Researcher: The target is a Knr4/Smi1-like domain-containing protein from Paenibacillus: MTESAQESLSIEEIESKLGIVFPANYKQLLQDLENSDNGWLKEYRLEDFNGYTEWSIRFIRPNSSYMDSIEAVNELVPEPYTIIPFAWSVSSGNWLVFDYRKSDAEPPIMYIDHEIAVVKEDAEECAREVNKTAAEVLEENLTALCGSFEILSSALQLQED

The starting design is a 75-residue minibinder: MSDADREDAIQIRYAANLIELKRHMRRRGLGNSEEARAAYRAVSEEMRRRLETGQYEEALTPEAVAALFDEIIRA

This is the structural model for those sequences.
């Protein structure tokens, strides 16, 4: 286990803080990464998965800095603390996120394209320019990818180097 | 600091820098034109590169973002 922060958060503590349940197979994958040599540096790709291709995805390690990732995503979404990042693209900077807005368990998967995304601070002005609400502008930052982590994980391909 | 911790820190700093870059570009009145998107890509790619090579150990201030934008786009 690699811990560099003064305080480390477990996955269960994060679930309690957020009032959610992470998918069981996601938690198993995190445990597998923790138990593997250099597991947290492993990168995965998605090739033409529901129209999405991403070459270098790394899972976010749940530790004290994980809340910083959650706070960063809060700047890009209509409802804070319900859209939870779990991985990012090392090559592009895009986020893969769980969407807990309709359920505290079994969330669908979405992604945020950092290049297109409108930050919350700018959303009111952008909304006026296009005759939308700020919430509608922020919702457009989110693109549906698939219905569950189980589906996503079966499409992920481990990069061999 | 482990290699994994370093990569996590780079990503967090990069995310913060990207948010400030968007704010800067909006303050300059840059919209969603192809030219604005190209400028965003050029500056964001350089931000990532500098973080990865250790040139920046902290997220950039608004002033540093403005200076980097001018360095890359006006050069």
């Amino acid at each position: 286990m690699t811990e560099s922060a003064q305080e480390s958060l477990s996955i269960e503590e994060i679930e309690s803080k957020l009032g959610i349940v992470f998918p069981a197979n996601y938690k198993q994958l995190l445990q597998d990464l923790e138990n593997s040599d250099n597991g947290w540096l492993k990168e995965y790709r998605l090739e033409d998965f529901n129209g999405y291709t991403e070459w270098s995805i790394r899972f976010i390690r749940p530790n004290s800095s994980y809340m910083d990732s959650i706070e960063a995503v809060n700047e890009l979404v209509p409802e804070p603390y319900t859209i939870i990042p779990f991985a990012w693209s090392v090559s592009s900077g895009n986020w893969l996120v769980f969407d807990y807005r309709k359920s505290d368990a079994e969330p669908p998967i979405m992604y945020i394209d950092h290049e297109i995304a409108v930050v919350k601070e700018d959303a009111e002005e952008c909304a006026r320019e296009v005759n939308k609400t700020a919430a509608e502008v922020l919702e457009e930052n989110l693109t549906a990818l698939c219905g569950s982590f189980e589906i996503l994980s079966s499409a992920l391909q481990l990069q061999e180097d | 600091m482990s290699d994994a911790d370093r990569e996590d820190a780079i990503q967090i700093r990069y995310a913060a820098n990207l948010i400030e870059l968007k704010r800067h570009m909006r303050r300059r009145g840059l919209g969603n034109s192809e030219e604005a998107r190209a400028a965003y890509r050029a500056v964001s790619e350089e931000m990532r590169r500098r973080l990865e090579t250790g040139q920046y150990e902290e997220a950039l201030t608004p002033e540093a973002v403005a200076a980097l934008f001018d360095e890359i786009i006006r050069a």

How does it sit?

Modeller: All structures and outcomes here are computed predictions, not measurements. The binder's first helix runs from target Leu41, past Trp88, to an acidic stretch around Glu121 and Glu125. Its second helix meets target Val90, His114 and Glu115.

Researcher: Binder Tyr40, in the second helix, hydrogen-bonds to the side chain and backbone of target His114 and rests against His114 and Glu115. Assess whether Y40L damages predicted binding.

Modeller: It does, severely. No reliable pose emerges, so the new contacts are unknown. Leucine presumably lacks the reach and hydrogen bonding to replace tyrosine.

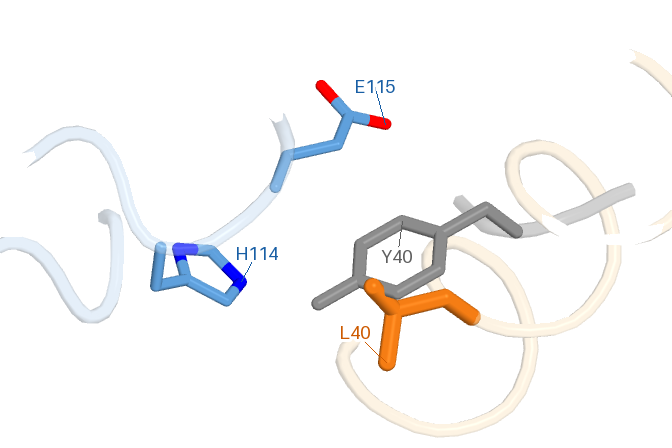
Y40L beside target His114 and Glu115, with the old side chain gray, the new one orange and target residues blue. Dashes in these pictures mark polar contacts in a single prediction; the description keeps to bonds found in a majority of the models.

Researcher: Binder Asp5, early in the first helix, forms a salt bridge with target Arg61. In which direction does D5E push modelled binding?

Modeller: Nowhere much. Glutamate only grazes Arg61, which suggests that this bridge contributes little. Asp5 stays.

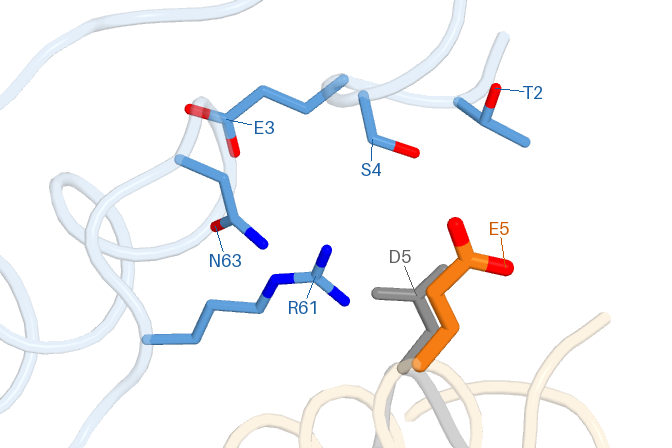
D5E with target Thr2, Glu3, Ser4, Arg61 and Asn63.

Researcher: Back to binder Tyr40, against target His114 and Glu115. What is the expected affinity change for Y40Q?

Modeller: A decrease. Glutamine keeps the bond to the His114 backbone and the contact with Glu115, but no longer packs against His114 or bonds to its side chain, and the pose shifts. A flexible amide seems a poor substitute for the ring and hydroxyl.

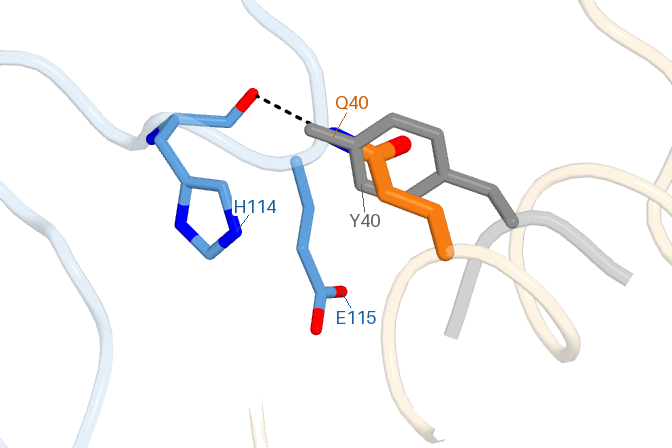
Y40Q with target His114 and Glu115.

Researcher: Y40H puts a different ring by those same target residues. How does it change predicted affinity?

Modeller: Probably lowers it sharply. This mutant has no dependable pose to inspect. Histidine is shorter than tyrosine, so being aromatic and polar may be insufficient without the matching geometry.

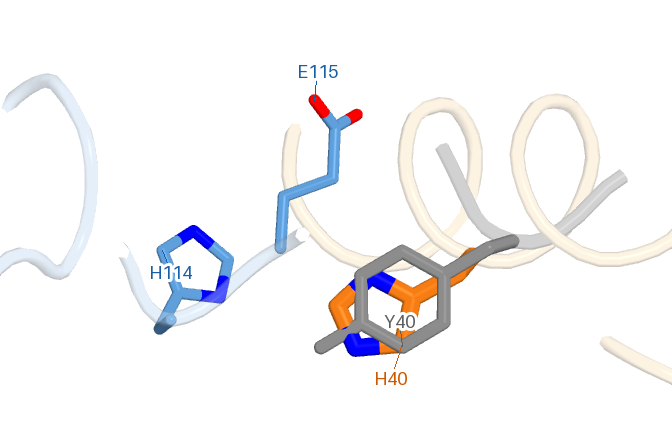
Y40H with target His114 and Glu115.

Researcher: Binder Arg48, in the second helix, leans on target Val90 and hydrogen-bonds to its backbone. Give a verdict on R48K: tighter, looser or the same?

Modeller: About the same, by prediction. Lysine loses the packing but keeps the backbone bond, so arginine's larger head appears dispensable. The starting design remains the current lead.

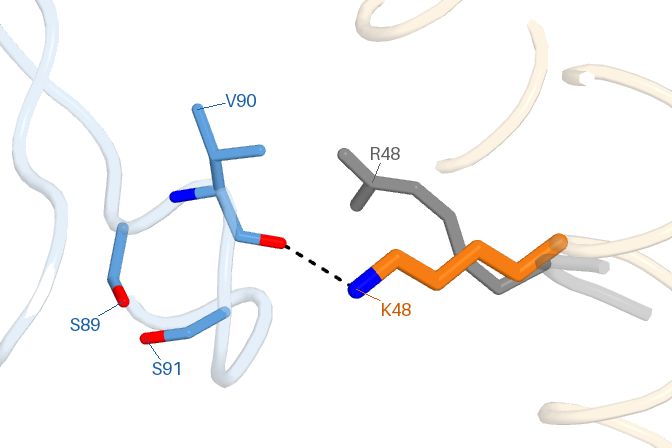
R48K with target Ser89, Val90 and Ser91.

Researcher: Binder Gly31, in the loop between those helices, makes no lasting target contact. Assess whether G31S damages binding.

Modeller: It doesn't; predicted binding improves, and this mutant becomes the current lead. Serine makes no lasting contact either, so the interface doesn't explain the gain. Replacing flexible glycine might steady the loop.

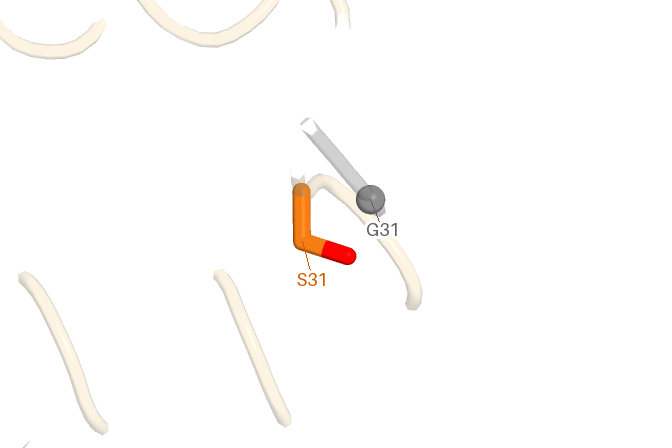
G31S, with no target residue close enough to draw.

Researcher: Next in that loop, binder Asn32 brushes target Glu129. In which direction does N32R push binding?

Modeller: It stays about level in the predictions, and the mutation isn't kept. Arginine only skims target Cys126, Glu129 and Val130. With no salt bridge forming, the added charge apparently brings little.

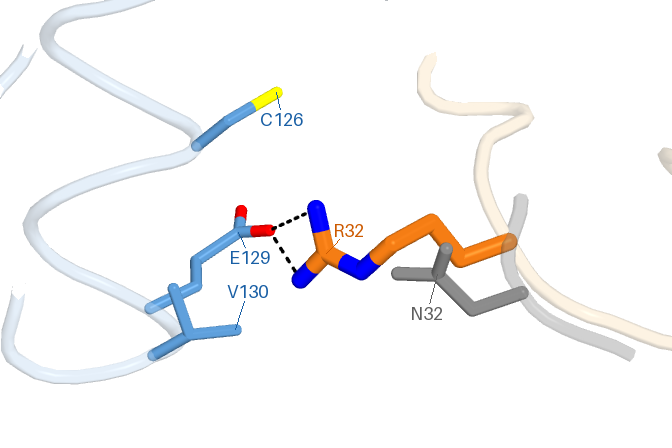
N32R with target Cys126, Glu129 and Val130.

Researcher: Binder Ala15, midway along the first helix, rests on target Trp95. What is the expected affinity change for A15K?

Modeller: A large increase. Lysine lies against target Trp88, Gly93 and Trp95 and hydrogen-bonds to the backbone of Ser89 and Ser92. Its long hydrocarbon stem likely fills space beside the tryptophans while delivering the amine to backbone carbonyls. The current lead now carries G31S/A15K.

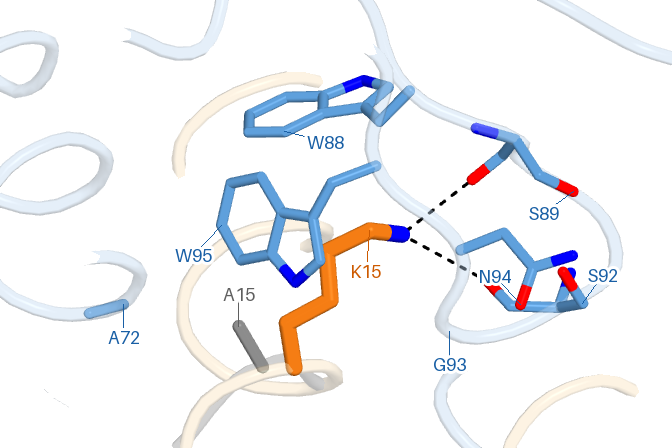
A15K with target Trp88, Ser89, Ser92, Gly93 and Trp95.

Researcher: Binder Asp3, at the start of the first helix, has only glancing contact with target Leu41. How does D3E change predicted affinity?

Modeller: Probably leaves it unchanged. The longer glutamate settles against Leu41, but this peripheral contact seems too minor to matter. Asp3 stays.

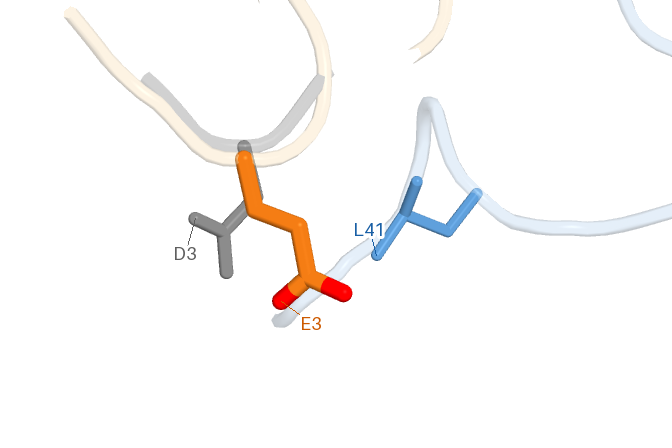
D3E with target Leu41.

Researcher: Binder Lys15 lies against target Trp88, Gly93 and Trp95 and bonds to the Ser89 and Ser92 backbone. Is K15Q tighter, looser or the same?

Modeller: Much looser, as modelled. Glutamine still touches Gly93 and Trp95 and bonds to the Gly93 backbone, but loses Trp88 and the bonds to the serines. Shorter reach and the missing positive charge are plausible causes.

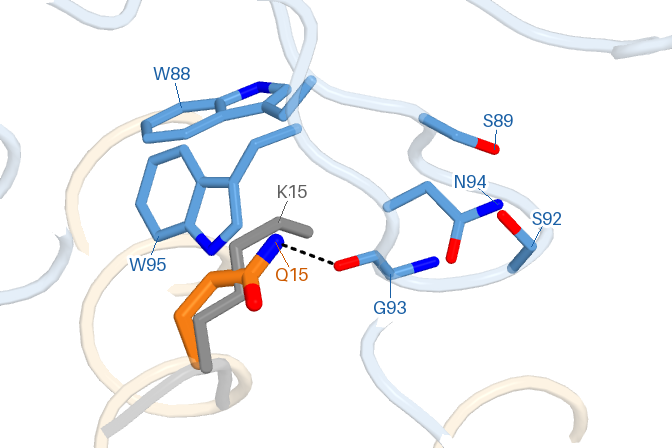
K15Q with target Trp88, Ser89, Ser92, Gly93 and Trp95.

Researcher: Binder Arg23, late in the first helix, forms salt bridges with target Glu75 and Glu121 and touches Val119. Assess whether R23E damages binding.

Modeller: It does; predicted binding suffers. The new glutamate sits close to Glu75 and against Glu121, so repulsion probably replaces the attraction to this acidic patch.

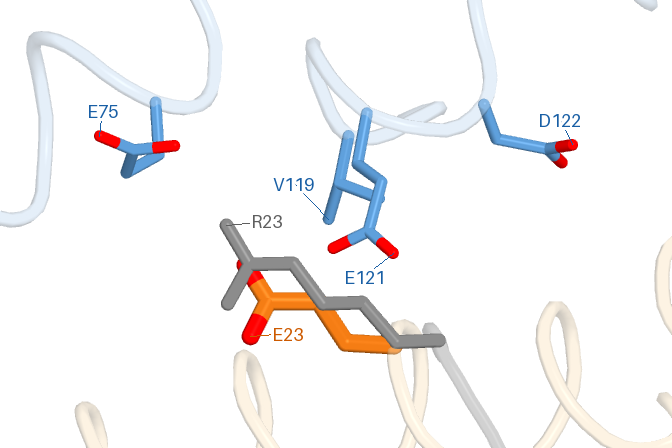
R23E with target Glu75, Val119, Glu121 and Asp122.

Researcher: Binder Ile12, in the first helix, nestles against target Asp68, Ser69 and Trp88. In which direction does I12L push computed binding?

Modeller: Neither way, appreciably. Leucine touches the same residues, suggesting that this spot accepts similar hydrophobic bulk with either branching pattern. Ile12 stays.

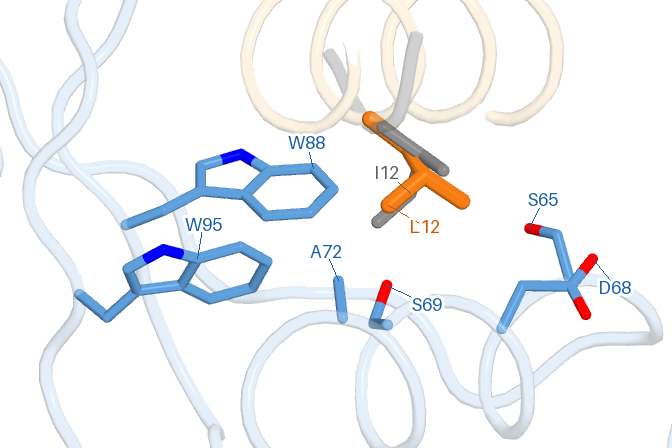
I12L with target Asp68, Ser69 and Trp88.

Researcher: Binder Arg26, near the end of the first helix, contacts target Asp122 and Cys126 and forms a salt bridge with Glu129. What is the expected affinity change for R26Q?

Modeller: None to speak of. Glutamine stays against Asp122 and hydrogen-bonds to target Glu125, which may offset the lost bridge. The current lead keeps Arg26.

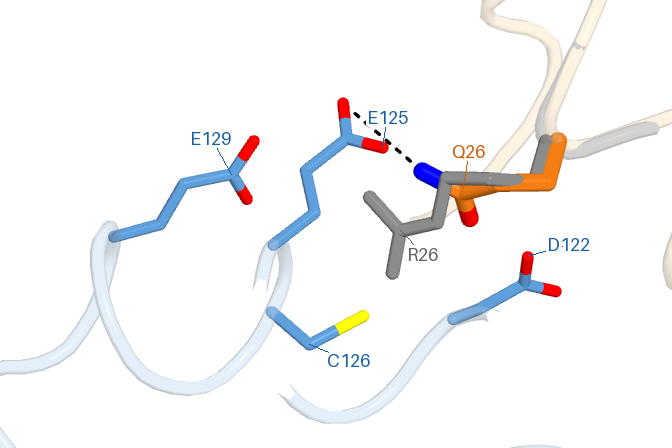
R26Q with target Asp122, Glu125, Cys126 and Glu129.

Researcher: Return to binder Lys15, reaching past the target tryptophans to the Ser89 and Ser92 backbone. How does K15R change predicted affinity?

Modeller: Probably very little. Arginine preserves lysine's contacts and adds backbone bonds to target Gly93 and Asn94. A long, positive side chain seems to be what counts, with the extra bonds adding no clear benefit. Lys15 stays.

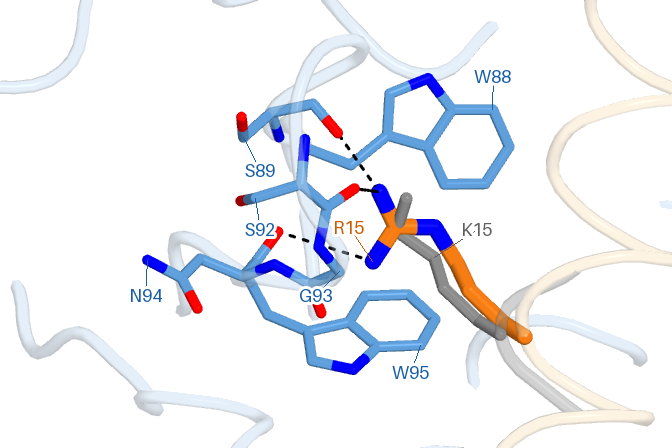
K15R with target Trp88, Ser89, Ser92, Gly93, Asn94 and Trp95.

Researcher: Give a verdict on K15P, replacing that same lysine beside target Trp88 and Trp95: tighter, looser or the same?

Modeller: Predicted to be far looser. Proline touches only Trp95, the backbone bonds vanish and the binder shifts. It lacks lysine's length and charge, and may also distort the helix.

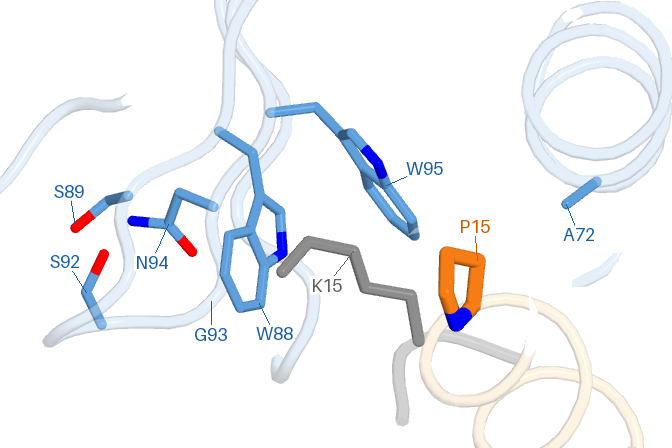
K15P with target Trp88, Ser89, Ser92, Gly93 and Trp95.

Researcher: In the current lead, binder Tyr40 hydrogen-bonds to target His114 and lies against His114 and Glu115. Assess whether Y40F damages binding.

Modeller: It does; modelled binding weakens. Phenylalanine retains the packing but loses the hydrogen bond, and binder Leu18 loses contact with target His114. Since only the hydroxyl is removed, that group appears to matter in its own right.

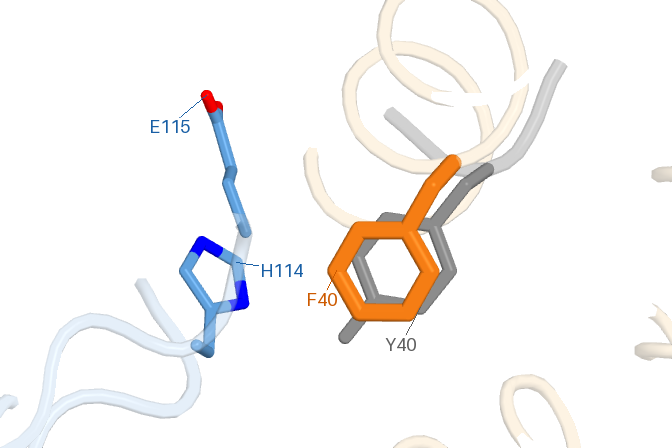
Y40F with target His114 and Glu115.

Researcher: Which design comes out best overall?

Modeller: G31S/A15K, which has a confidently modelled interface and is predicted to bind far better than the start: MSDADREDAIQIRYKANLIELKRHMRRRGLSNSEEARAAYRAVSEEMRRRLETGQYEEALTPEAVAALFDEIIRA

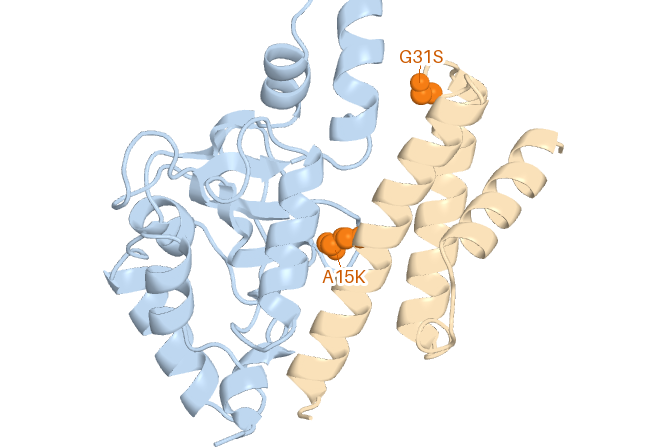
The final complex, with the target pale blue, the binder pale orange and the G31S/A15K side chains as orange spheres.

Researcher: What does this target want from a binder?

Modeller: The predictions favor a long, positive side chain at binder position 15, lysine or arginine, lying against target Trp88 and Trp95 and reaching the nearby backbone. They favor tyrosine at binder position 40, offering both ring and hydroxyl to target His114, and arginine over glutamate at 23, facing target Glu75 and Glu121. Serine at binder position 31 helps for uncertain reasons. Binder Lys22 bonds to the backbone of target His114, Glu115 and Ala117, though no mutant tests its importance.

Binder positions 3, 5, 12, 26, 32 and 48 tolerate the substitutions tried, without clear gain. The predictions argue against shorter, neutral residues at 15, negative charge at 23, and leucine, glutamine, histidine or even phenylalanine at 40.